Side-chain recognition between a nanobody and a DUF2190 family protein

The target was a DUF2190 family protein from Comamonadaceae, possibly a single domain of it: MTALNKDRTTPQRAADLVADPLAAGVVIFAGSMYVLDGLGNATPATADAAKPVRAVARKRSVQAEGDEQCDGAIGCFRFDNSEGGTAITRVHIGANAFAIDDQTVANAGTCIAGVILDVDEQGVWVRIGTRVPVEAGLAP

The starting binder was a 114-residue nanobody: QVQLVETGGGLVQPGGSLRLSCTASGFDFSSKLMTWYRQAPGKQRELVAVISSSGGLTNYTDSVRGRFTISRDNTKNMVYLQMNSLKPEDTAVYYCNVISNKSWGQGTQVTVSS

Computed backbone of the complex, before any changes:
């Protein structure tokens, strides 16, 4: 282990782009939310997922067709709103959104998607892939 | 058509306990997250608790965490809310629901008063 005595070419990459190995047998569609399973492999987000949403898939990945990884993006994305009592409204801005499938978010759930930034007639803007811990609690 | 029937409410003193039950039908109960809400007079309905389809994961609003426990029985299509250490501010009509459902049952009244 030696301190530098000349310039170093330090690799860099975009902070909001990730790549994750695919879990066996999965299909992850472009634009969908995905989580990492217990082995750190990408699998579609579901309401029952134990881990928060990892990223939004930038392209379709099909493990059985030979794809080895899911290319993901971290950022602010708009997803479909759930209906009824779990529907996100403006009172929930700043609270956690929860994934209830790979394209729909709710104000209640166990799979954290990210922080709600805005909501309108077209859906819910969510900050996916937060850099800081997101509190797991439900907003009233 | 989704049907939700809440029971188990009543009058209880502060510090007391109640167990609410919800019988659900008209959908594939065992594949869906279930929720409890409450609505106090003059206030908007608020989320209380959620439970995953298998029952293995739960979440709560901060005001009830540690005092309320949500559970479910997928063989009977029932969801429960065990409410302990009840406070006057828990007074409300309590409703269960399934994720994304627009309709509501009649609810069950919980009143916490000395």
């Amino acid at each position: 282990m030696t301190a530098l005595n000349k310039d170093r070419t330090t690799p860099q990459r975009a902070a909001d782009l990730v790549a994750d190995p695919l879990a066996a047998g999965v299909v992850i569609f472009a634009g969908s939310m995905y989580v990492l399973d217990g082995l750190g492999n990408a699998t579609p987000a579901t309401a029952d997922a134990a881990k928060p949403v990892r990223a939004v898939a930038r392209k379709r990945s099909v493990q059985a067709e030979g794809d080895e990884q899911c290319d993901g993006a971290i950022g602010c994305f708009r997803f479909d709103n759930s209906e009824g009592g779990t529907a996100i409204t403006r009172v929930h801005i700043g609270a956690n959104a929860f994934a209830i499938d790979d394209q729909t978010v709710a104000n209640a759930g166990t799979c954290i998607a990210g922080v709600i930034l805005d909501v309108d007639e077209q859906g819910v803007w969510v900050r996916i892939g937060t850099r800081v811990p997101v509190e797991a609690g439900l907003a009233p | 058509q989704v049907q939700l029937v809440e029971t188990g409410g009543g009058l209880v003193q502060p510090g007391g306990s109640l167990r609410l039950s919800c019988t659900a039908s008209g959908f594939d109960f065992s594949s869906k997250l279930m929720t409890w809400y409450r609505q106090a007079p003059g206030k908007q309905r608020e989320l209380v608790a959620v439970i995953s389809s298998s029952g293995g994961l739960t979440n709560y609003t901060d005001s009830v965490r540690g005092r309320f426990t949500i559970s479910r029985d997928n063989t009977k299509n029932m969801v429960y809310l065990q409410m302990n250490s009840l406070k006057p501010e828990d007074t409300a009509v309590y409703y269960c629901n399934v994720i994304s459902n627009k309709s509501w049952g009649q609810g069950t009244q919980v009143t916490v008063s000395s």

The site consisted mostly of loops, including the target's Ala47 to Ala50, Ser82 to Thr86 and Asn107 to Thr110, together with strand residues such as Phe98 and Ile100. The nanobody met it with all three CDRs and part of its framework. Residues are numbered sequentially along each chain, not by an antibody scheme. All structures and binding effects described here were computed, and none was measured. Each variant was compared with the template, meaning the best design up to that point.

In the computational screen, Ile99Val was predicted to strengthen binding. In CDR3, isoleucine had touched the target's Thr86 and Ile100, whereas valine, one carbon smaller, kept only Thr86. The contacts did not explain the gain. The variant became the template.

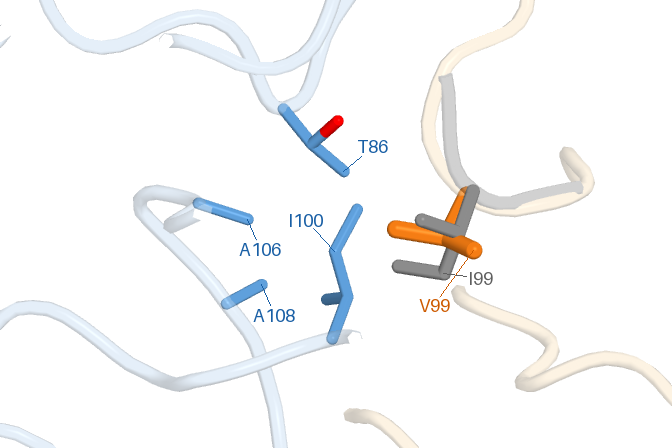
Ile99Val beside the target's Thr86 and Ile100, with the old side chain gray, the new one orange and target residues blue. Here and below, any dashes link polar atoms that lie close in one sampled model; the text goes by what most predictions agree on, which may be fewer bonds.

With Ser100Leu, the complex was expected to be far less stable. This CDR3 serine had rested against the target's Ser82 and hydrogen-bonded to the backbone of Glu83, while its own backbone bonded to Thr86. The variant had no reliable docked structure. Leucine is bulkier and lacks a polar group, which probably suited it poorly to a place beside exposed backbone.

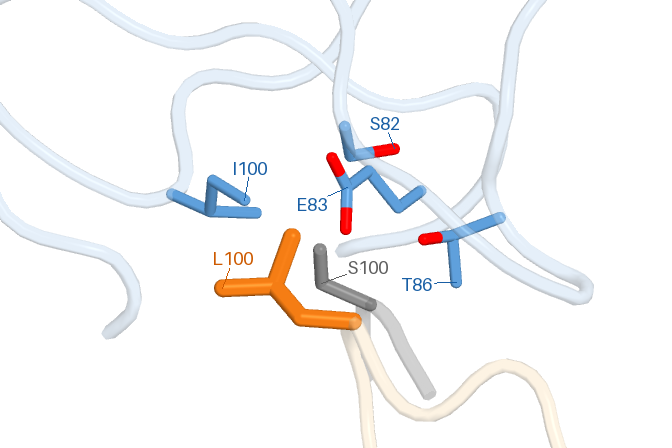
Ser100Leu with the target's Ser82, Glu83 and Thr86.

In the presence of Leu33Phe + Ser100Ala, predicted binding appeared greatly diminished. No trustworthy pose emerged. Phenylalanine enlarged the CDR1 side chain that had leaned on the target's Ala47, and alanine removed the hydroxyl directed at the Glu83 backbone. Either could have been responsible.

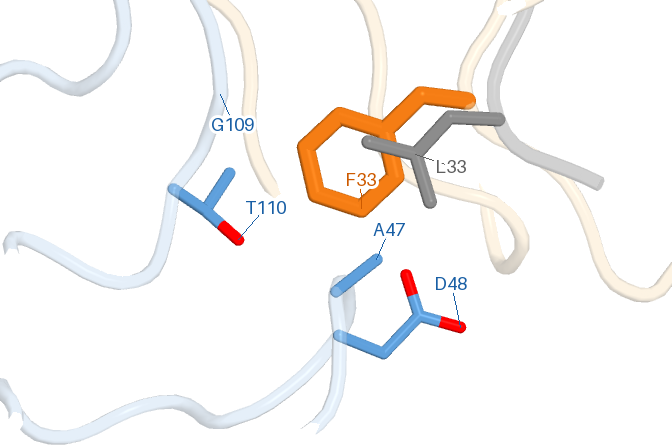
Leu33Phe with the target's Ala47, Asp48 and Gly109.

Modelled binding after Leu33Glu + Ser54Leu was much weaker. Again the binder could not be placed with confidence. Glutamate put a charge where leucine had met the target's nonpolar Ala47, near the acidic Asp48. In CDR2, Ser54 had bonded to Asp48 through its backbone, an arrangement that a larger side chain might disturb. The two effects were not separated.

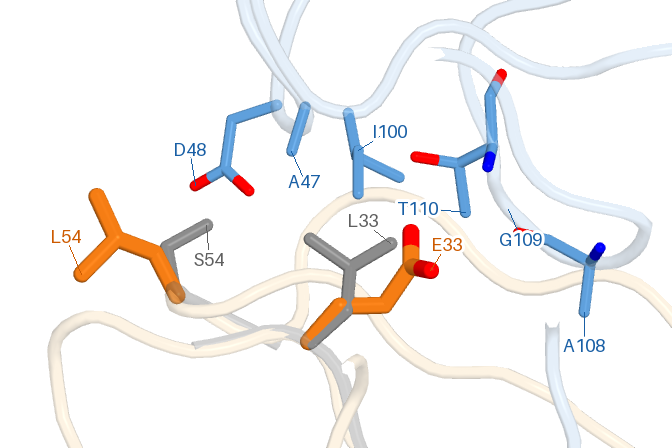
Leu33Glu + Ser54Leu, laid onto the template's pose, near the target's Ala47 and Asp48.

Following Asn59Tyr + Lys102Tyr, the binder was predicted to hold the target more tightly. In CDR2, Asn59 had hydrogen-bonded to the backbone of the target's Gly109. Tyrosine instead lay against Phe98, Thr110 and Ile112, a largely nonpolar patch suited to a ring. In CDR3, Tyr102 touched the target's Glu83 and Gly84, as lysine had.

The pose also shifted. Framework Tyr37 left the target's Gly85 and Thr86 to hydrogen-bond with Asn107, while the binder's Gln44 reached Val91 and its Leu47 reached Phe98. Both changes were carried forward, although this variant alone could not apportion the credit.

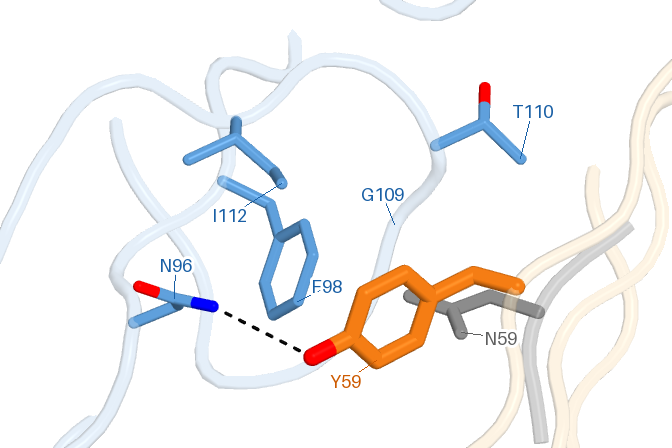
Asn59Tyr with the target's Phe98, Gly109, Thr110 and Ile112.

The screen predicted that Tyr59Met + Tyr102Gln would weaken binding greatly. Methionine kept the target's Thr110 but abandoned Phe98 and Ile112 for Leu138, Ala139 and Pro140 at the end of the chain. Gln102 retained the contacts with Glu83 and Gly84 and added a hydrogen bond to Glu83. The framework lost its recent contacts with Asn107, Val91 and Phe98, and the binder's Tyr37 returned to Gly85. A flexible side chain at 59 may have anchored the shifted pose less well than a ring, though neither change was tested alone.

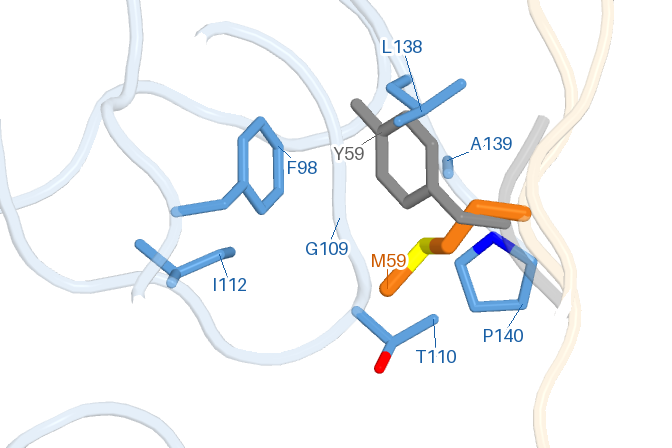
Tyr59Met with the target's Phe98, Ile112 and Leu138 to Pro140.

Once the binder acquired Tyr59Pro + Ser100Leu, the modelled complex was far less stable. It had no dependable pose. Proline removed the ring that had covered the target's Phe98 and Ile112, and it also constrains the backbone. Leucine at 100 had already been very damaging by itself, so the cost of proline remained unknown.

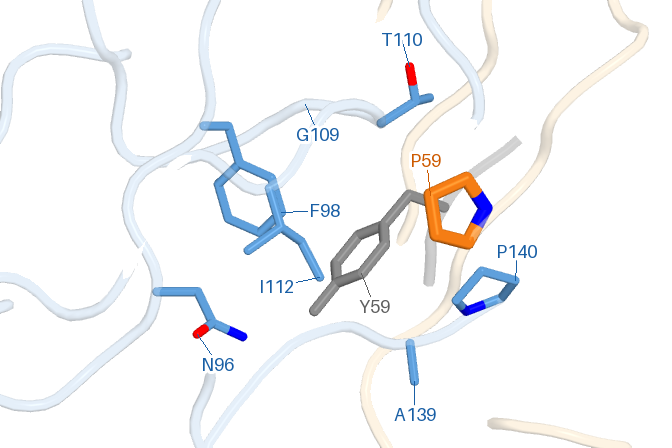
Tyr59Pro with the target's Phe98, Thr110 and Ile112.

With Gly56Glu + Leu57Asn present, binding appeared enhanced in the model. Position 56 in CDR2 made no persistent target contact before or after. Asn57 preserved leucine's contacts with the target's Ala50 and Thr110 and added a hydrogen bond to the backbone of Asp48. The binder's Ser52 also settled against Asp48, while its Tyr59 lost touch with Thr110. An amide of roughly leucine's size plausibly suited this exposed loop backbone, but an indirect effect of Glu56 could not be excluded. Both changes entered the template.

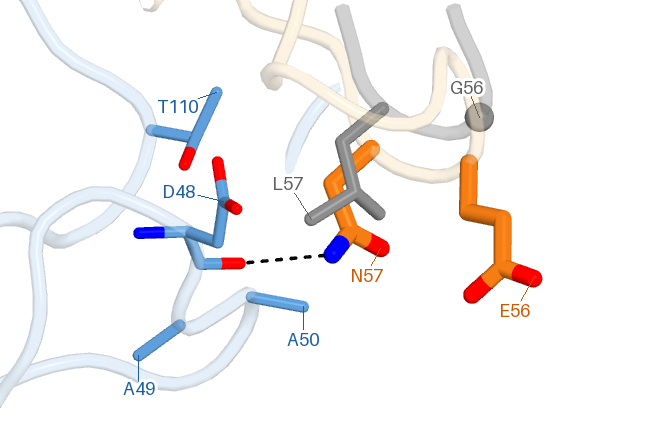
Gly56Glu + Leu57Asn near the target's Asp48, Ala50 and Thr110.

Computed binding after Val50Thr + Ser100Asn was stronger. In CDR2, threonine kept valine's branched shape and its contacts with the target's Gly109 and Thr110, giving up Ala108 but hydrogen-bonding to the Gly109 backbone. The binder's Thr35 and Tyr37 now touched Ala108. Asn100 kept the backbone bond to Thr86 and restored the bond to the Glu83 backbone, which serine no longer made in this template. Each change thus paired a compact polar group with target backbone, a likely source of their joint benefit. The pair was retained.

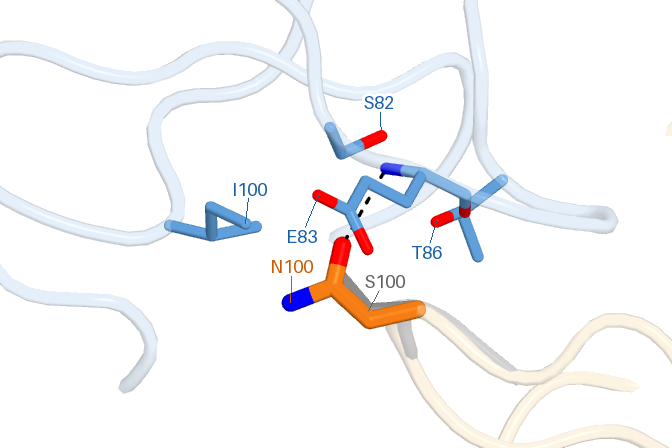
Ser100Asn with the target's Ser82, Glu83 and Thr86.

Following Thr35Trp + Asn57Arg, the binder was expected to bind far less tightly. No credible complex was obtained. Tryptophan may have been too large for the CDR1 position where threonine met the target's Ala108, and arginine replaced the short amide that had bonded to the Asp48 backbone. Their shares of the loss were unresolved.

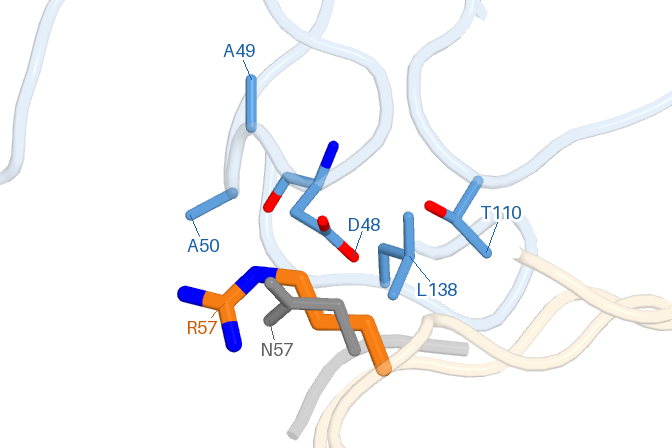
Asn57Arg with the target's Asp48, Ala50 and Thr110.

In the screen, Ser53Arg was predicted to leave binding about unchanged. This CDR2 serine had hydrogen-bonded to the target's Asp48 through side chain and backbone. Arginine kept the backbone bond, lay along Asp48 and formed a salt bridge with it. The ion pair may only have repaid the lost hydroxyl bond and the cost of ordering a long side chain. Serine stayed.

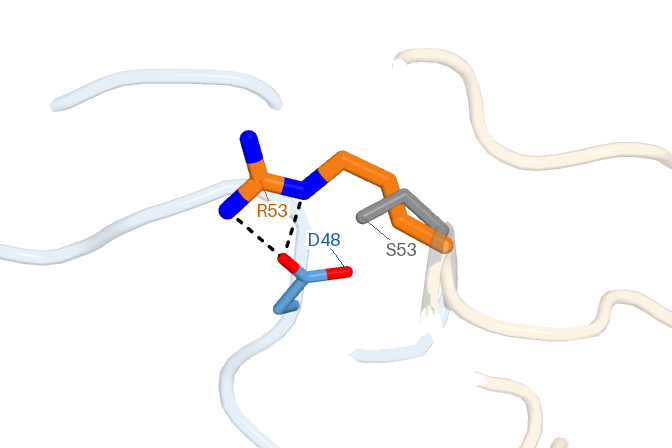
Ser53Arg with the target's Asp48.

With Asn100Asp, the complex was expected to be about as stable as before. Aspartate reproduced asparagine's interactions with the target's Glu83 and Thr86, although the binder's Tyr37 slipped off Ala108. A negative charge was tolerated even beside a glutamate, suggesting that hydrogen bonding to the backbone mattered more than charge. The template kept asparagine.

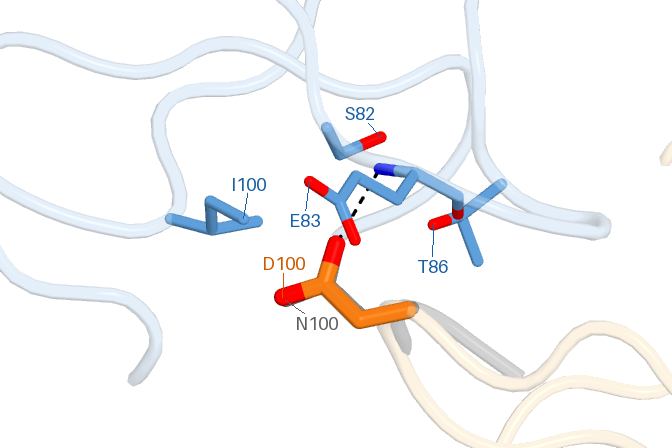
Asn100Asp with the target's Ser82, Glu83 and Thr86.

In the presence of Tyr59Asn + Asn100Gln, modelled binding appeared diminished. Asn59 bonded to the backbone of the target's Gly109 but no longer covered Phe98, Thr110 and Ile112. Gln100 preserved the bonds to Glu83 and Thr86 and also reached the target's Ser82 and Ile100. Elsewhere, the binder's Tyr37, Thr50 and Val99 parted from Ala108, Thr110 and Thr86, respectively. The missing ring was the likelier cause, though the longer glutamine could have contributed.

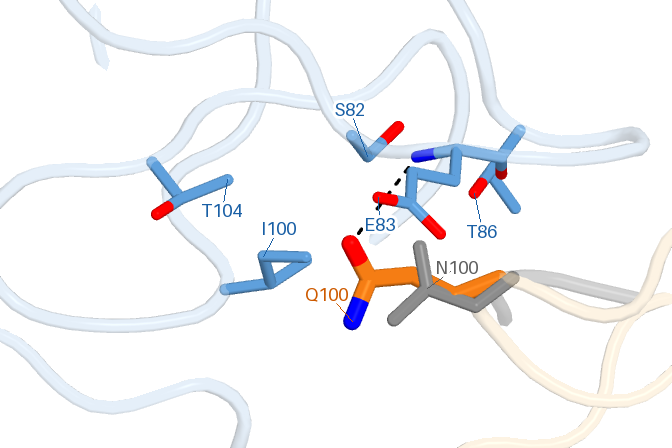
Asn100Gln with the target's Ser82, Glu83, Thr86 and Ile100.

Predicted binding after Asn57Arg + Asn97Trp was much weaker. Arg57 still touched the target's Ala50 and Thr110, but the bond to the Asp48 backbone disappeared, as did the contact of the binder's Ser52 with Asp48. In CDR3, Trp97 pressed against Gly85, which asparagine had only grazed, and Tyr102 gained a hydrogen bond to Glu83. Arginine at 57 had now featured in two large losses, but each time alongside a new tryptophan, so its role remained a suspicion.

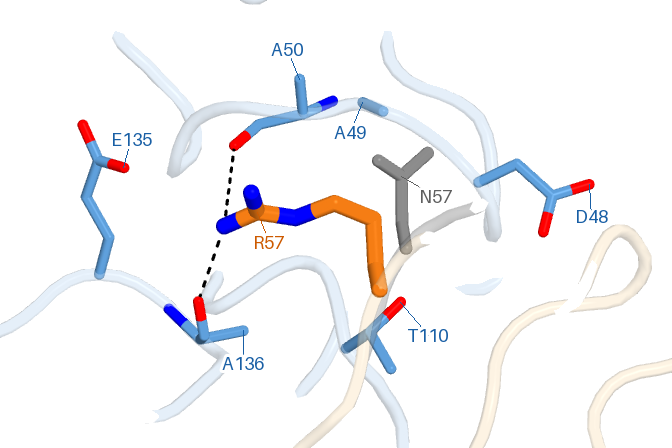
Asn57Arg with the target's Asp48, Ala49, Ala50 and Thr110.

Following Asn100Asp + Tyr102Lys, the binder was predicted to bind about as tightly as the template. Asp100 again preserved the bonds to the target's Glu83 and Thr86, while Lys102 touched Gly84 and lost Glu83. Since aspartate alone had been neutral, the ring at 102 seemed dispensable, pointing to Tyr59 as the main source of the tyrosine pair's earlier gain. Neither change was adopted.

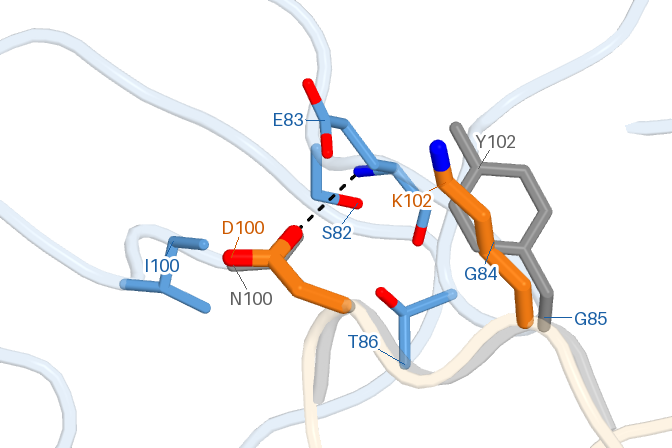
Asn100Asp + Tyr102Lys along the target's loop from Ser82 to Thr86.

The screen predicted little change in binding for Ile51Leu + Ser52Gly. In CDR2, either side chain at 51 merely brushed the target's Thr110, and glycine gave up most of serine's contact with Asp48. The binder's Leu33 gained Gly109, while its Val99 lost Thr86. These positions appeared peripheral, and the template stood.

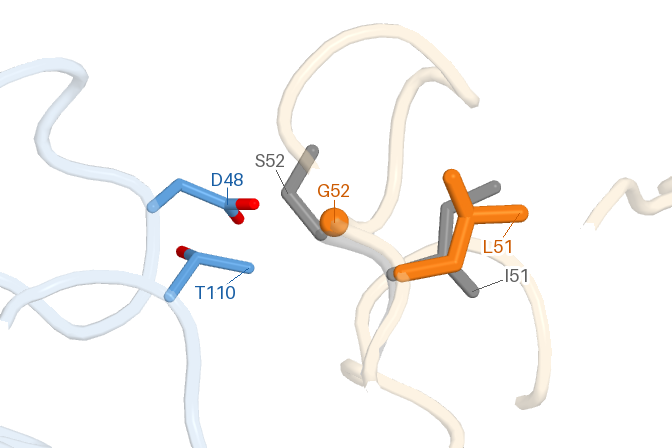
Ile51Leu + Ser52Gly near the target's Asp48 and Thr110.

Once the binder carried Tyr59Asn + Asn100Asp, the computed complex was less stable. Asn59 bonded to the backbone of the target's Gly109 and touched Thr110 but left Phe98 and Ile112 uncovered. Asp100 behaved as it had alone, with the binder's Tyr37 again leaving Ala108. Because that change had been neutral, the loss could be traced to position 59, where a hydrogen bond apparently could not replace aromatic packing.

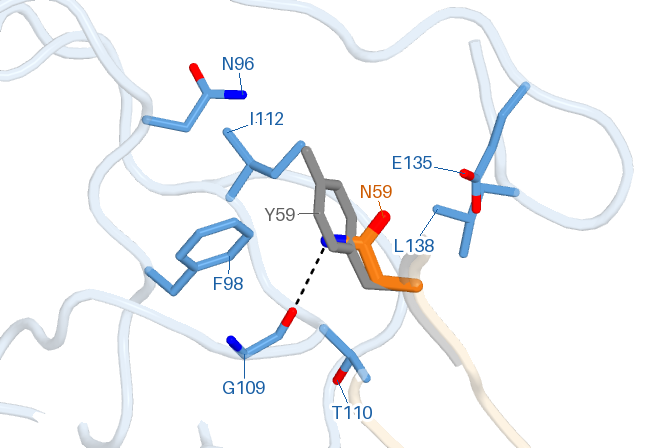
Tyr59Asn with the target's Phe98, Gly109, Thr110 and Ile112.

With Tyr59Phe + Val99Thr present, predicted binding appeared essentially unaffected. Phenylalanine held the target's Phe98 and Ile112, though not Thr110, and Thr99 traded contact with Thr86 for the target's Ile100. Unless the changes offset each other, the ring at 59 mattered more than its hydroxyl. The template was kept.

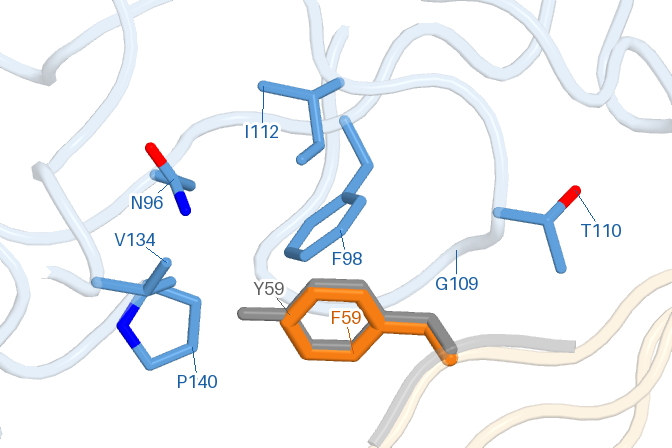
Tyr59Phe with the target's Phe98, Thr110 and Ile112.

The best design combined Val50Thr + Gly56Glu + Leu57Asn + Asn59Tyr + Ile99Val + Ser100Asn + Lys102Tyr. It had a confidently modelled interface and was predicted to bind far better than the starting nanobody.

Its sequence was: QVQLVETGGGLVQPGGSLRLSCTASGFDFSSKLMTWYRQAPGKQRELVATISSSGENTYYTDSVRGRFTISRDNTKNMVYLQMNSLKPEDTAVYYCNVVNNYSWGQGTQVTVSS

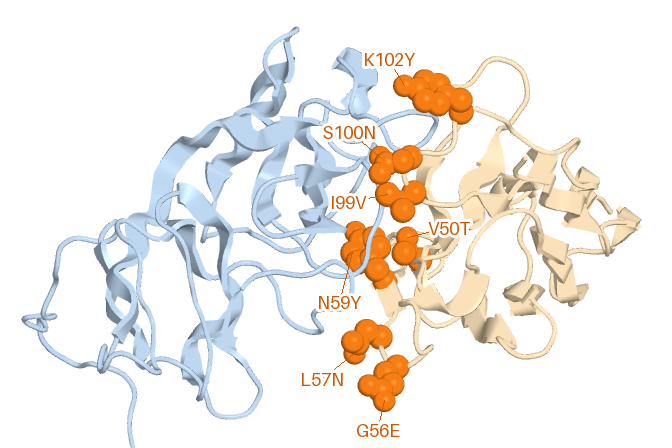
The final complex, with the target pale blue, the binder pale orange and side chains that differ from the start as orange spheres.

For this target, the predictions favored an aromatic ring at binder position 59, over the target's Phe98 and Ile112, surrounded by compact polar groups that bonded to loop backbone. These were threonine at 50 for Gly109, asparagine at 57 for Asp48, and asparagine or aspartate at 100 for Glu83, although the first two were introduced only in paired changes. Valine was preferred to isoleucine at 99. The binder's Leu33, Thr35, Tyr37, Gln44, Leu47 and Trp104 supplied supporting contacts, and positions 51, 52, 53 and 102 accepted certain substitutions without benefit.

The predictions disfavored leucine at 100 and loss of the ring at 59 most clearly. On the weaker evidence of paired changes, they also argued against phenylalanine or glutamate at 33, leucine at 54, arginine at 57, alanine at 100 and tryptophan at 35 or 97.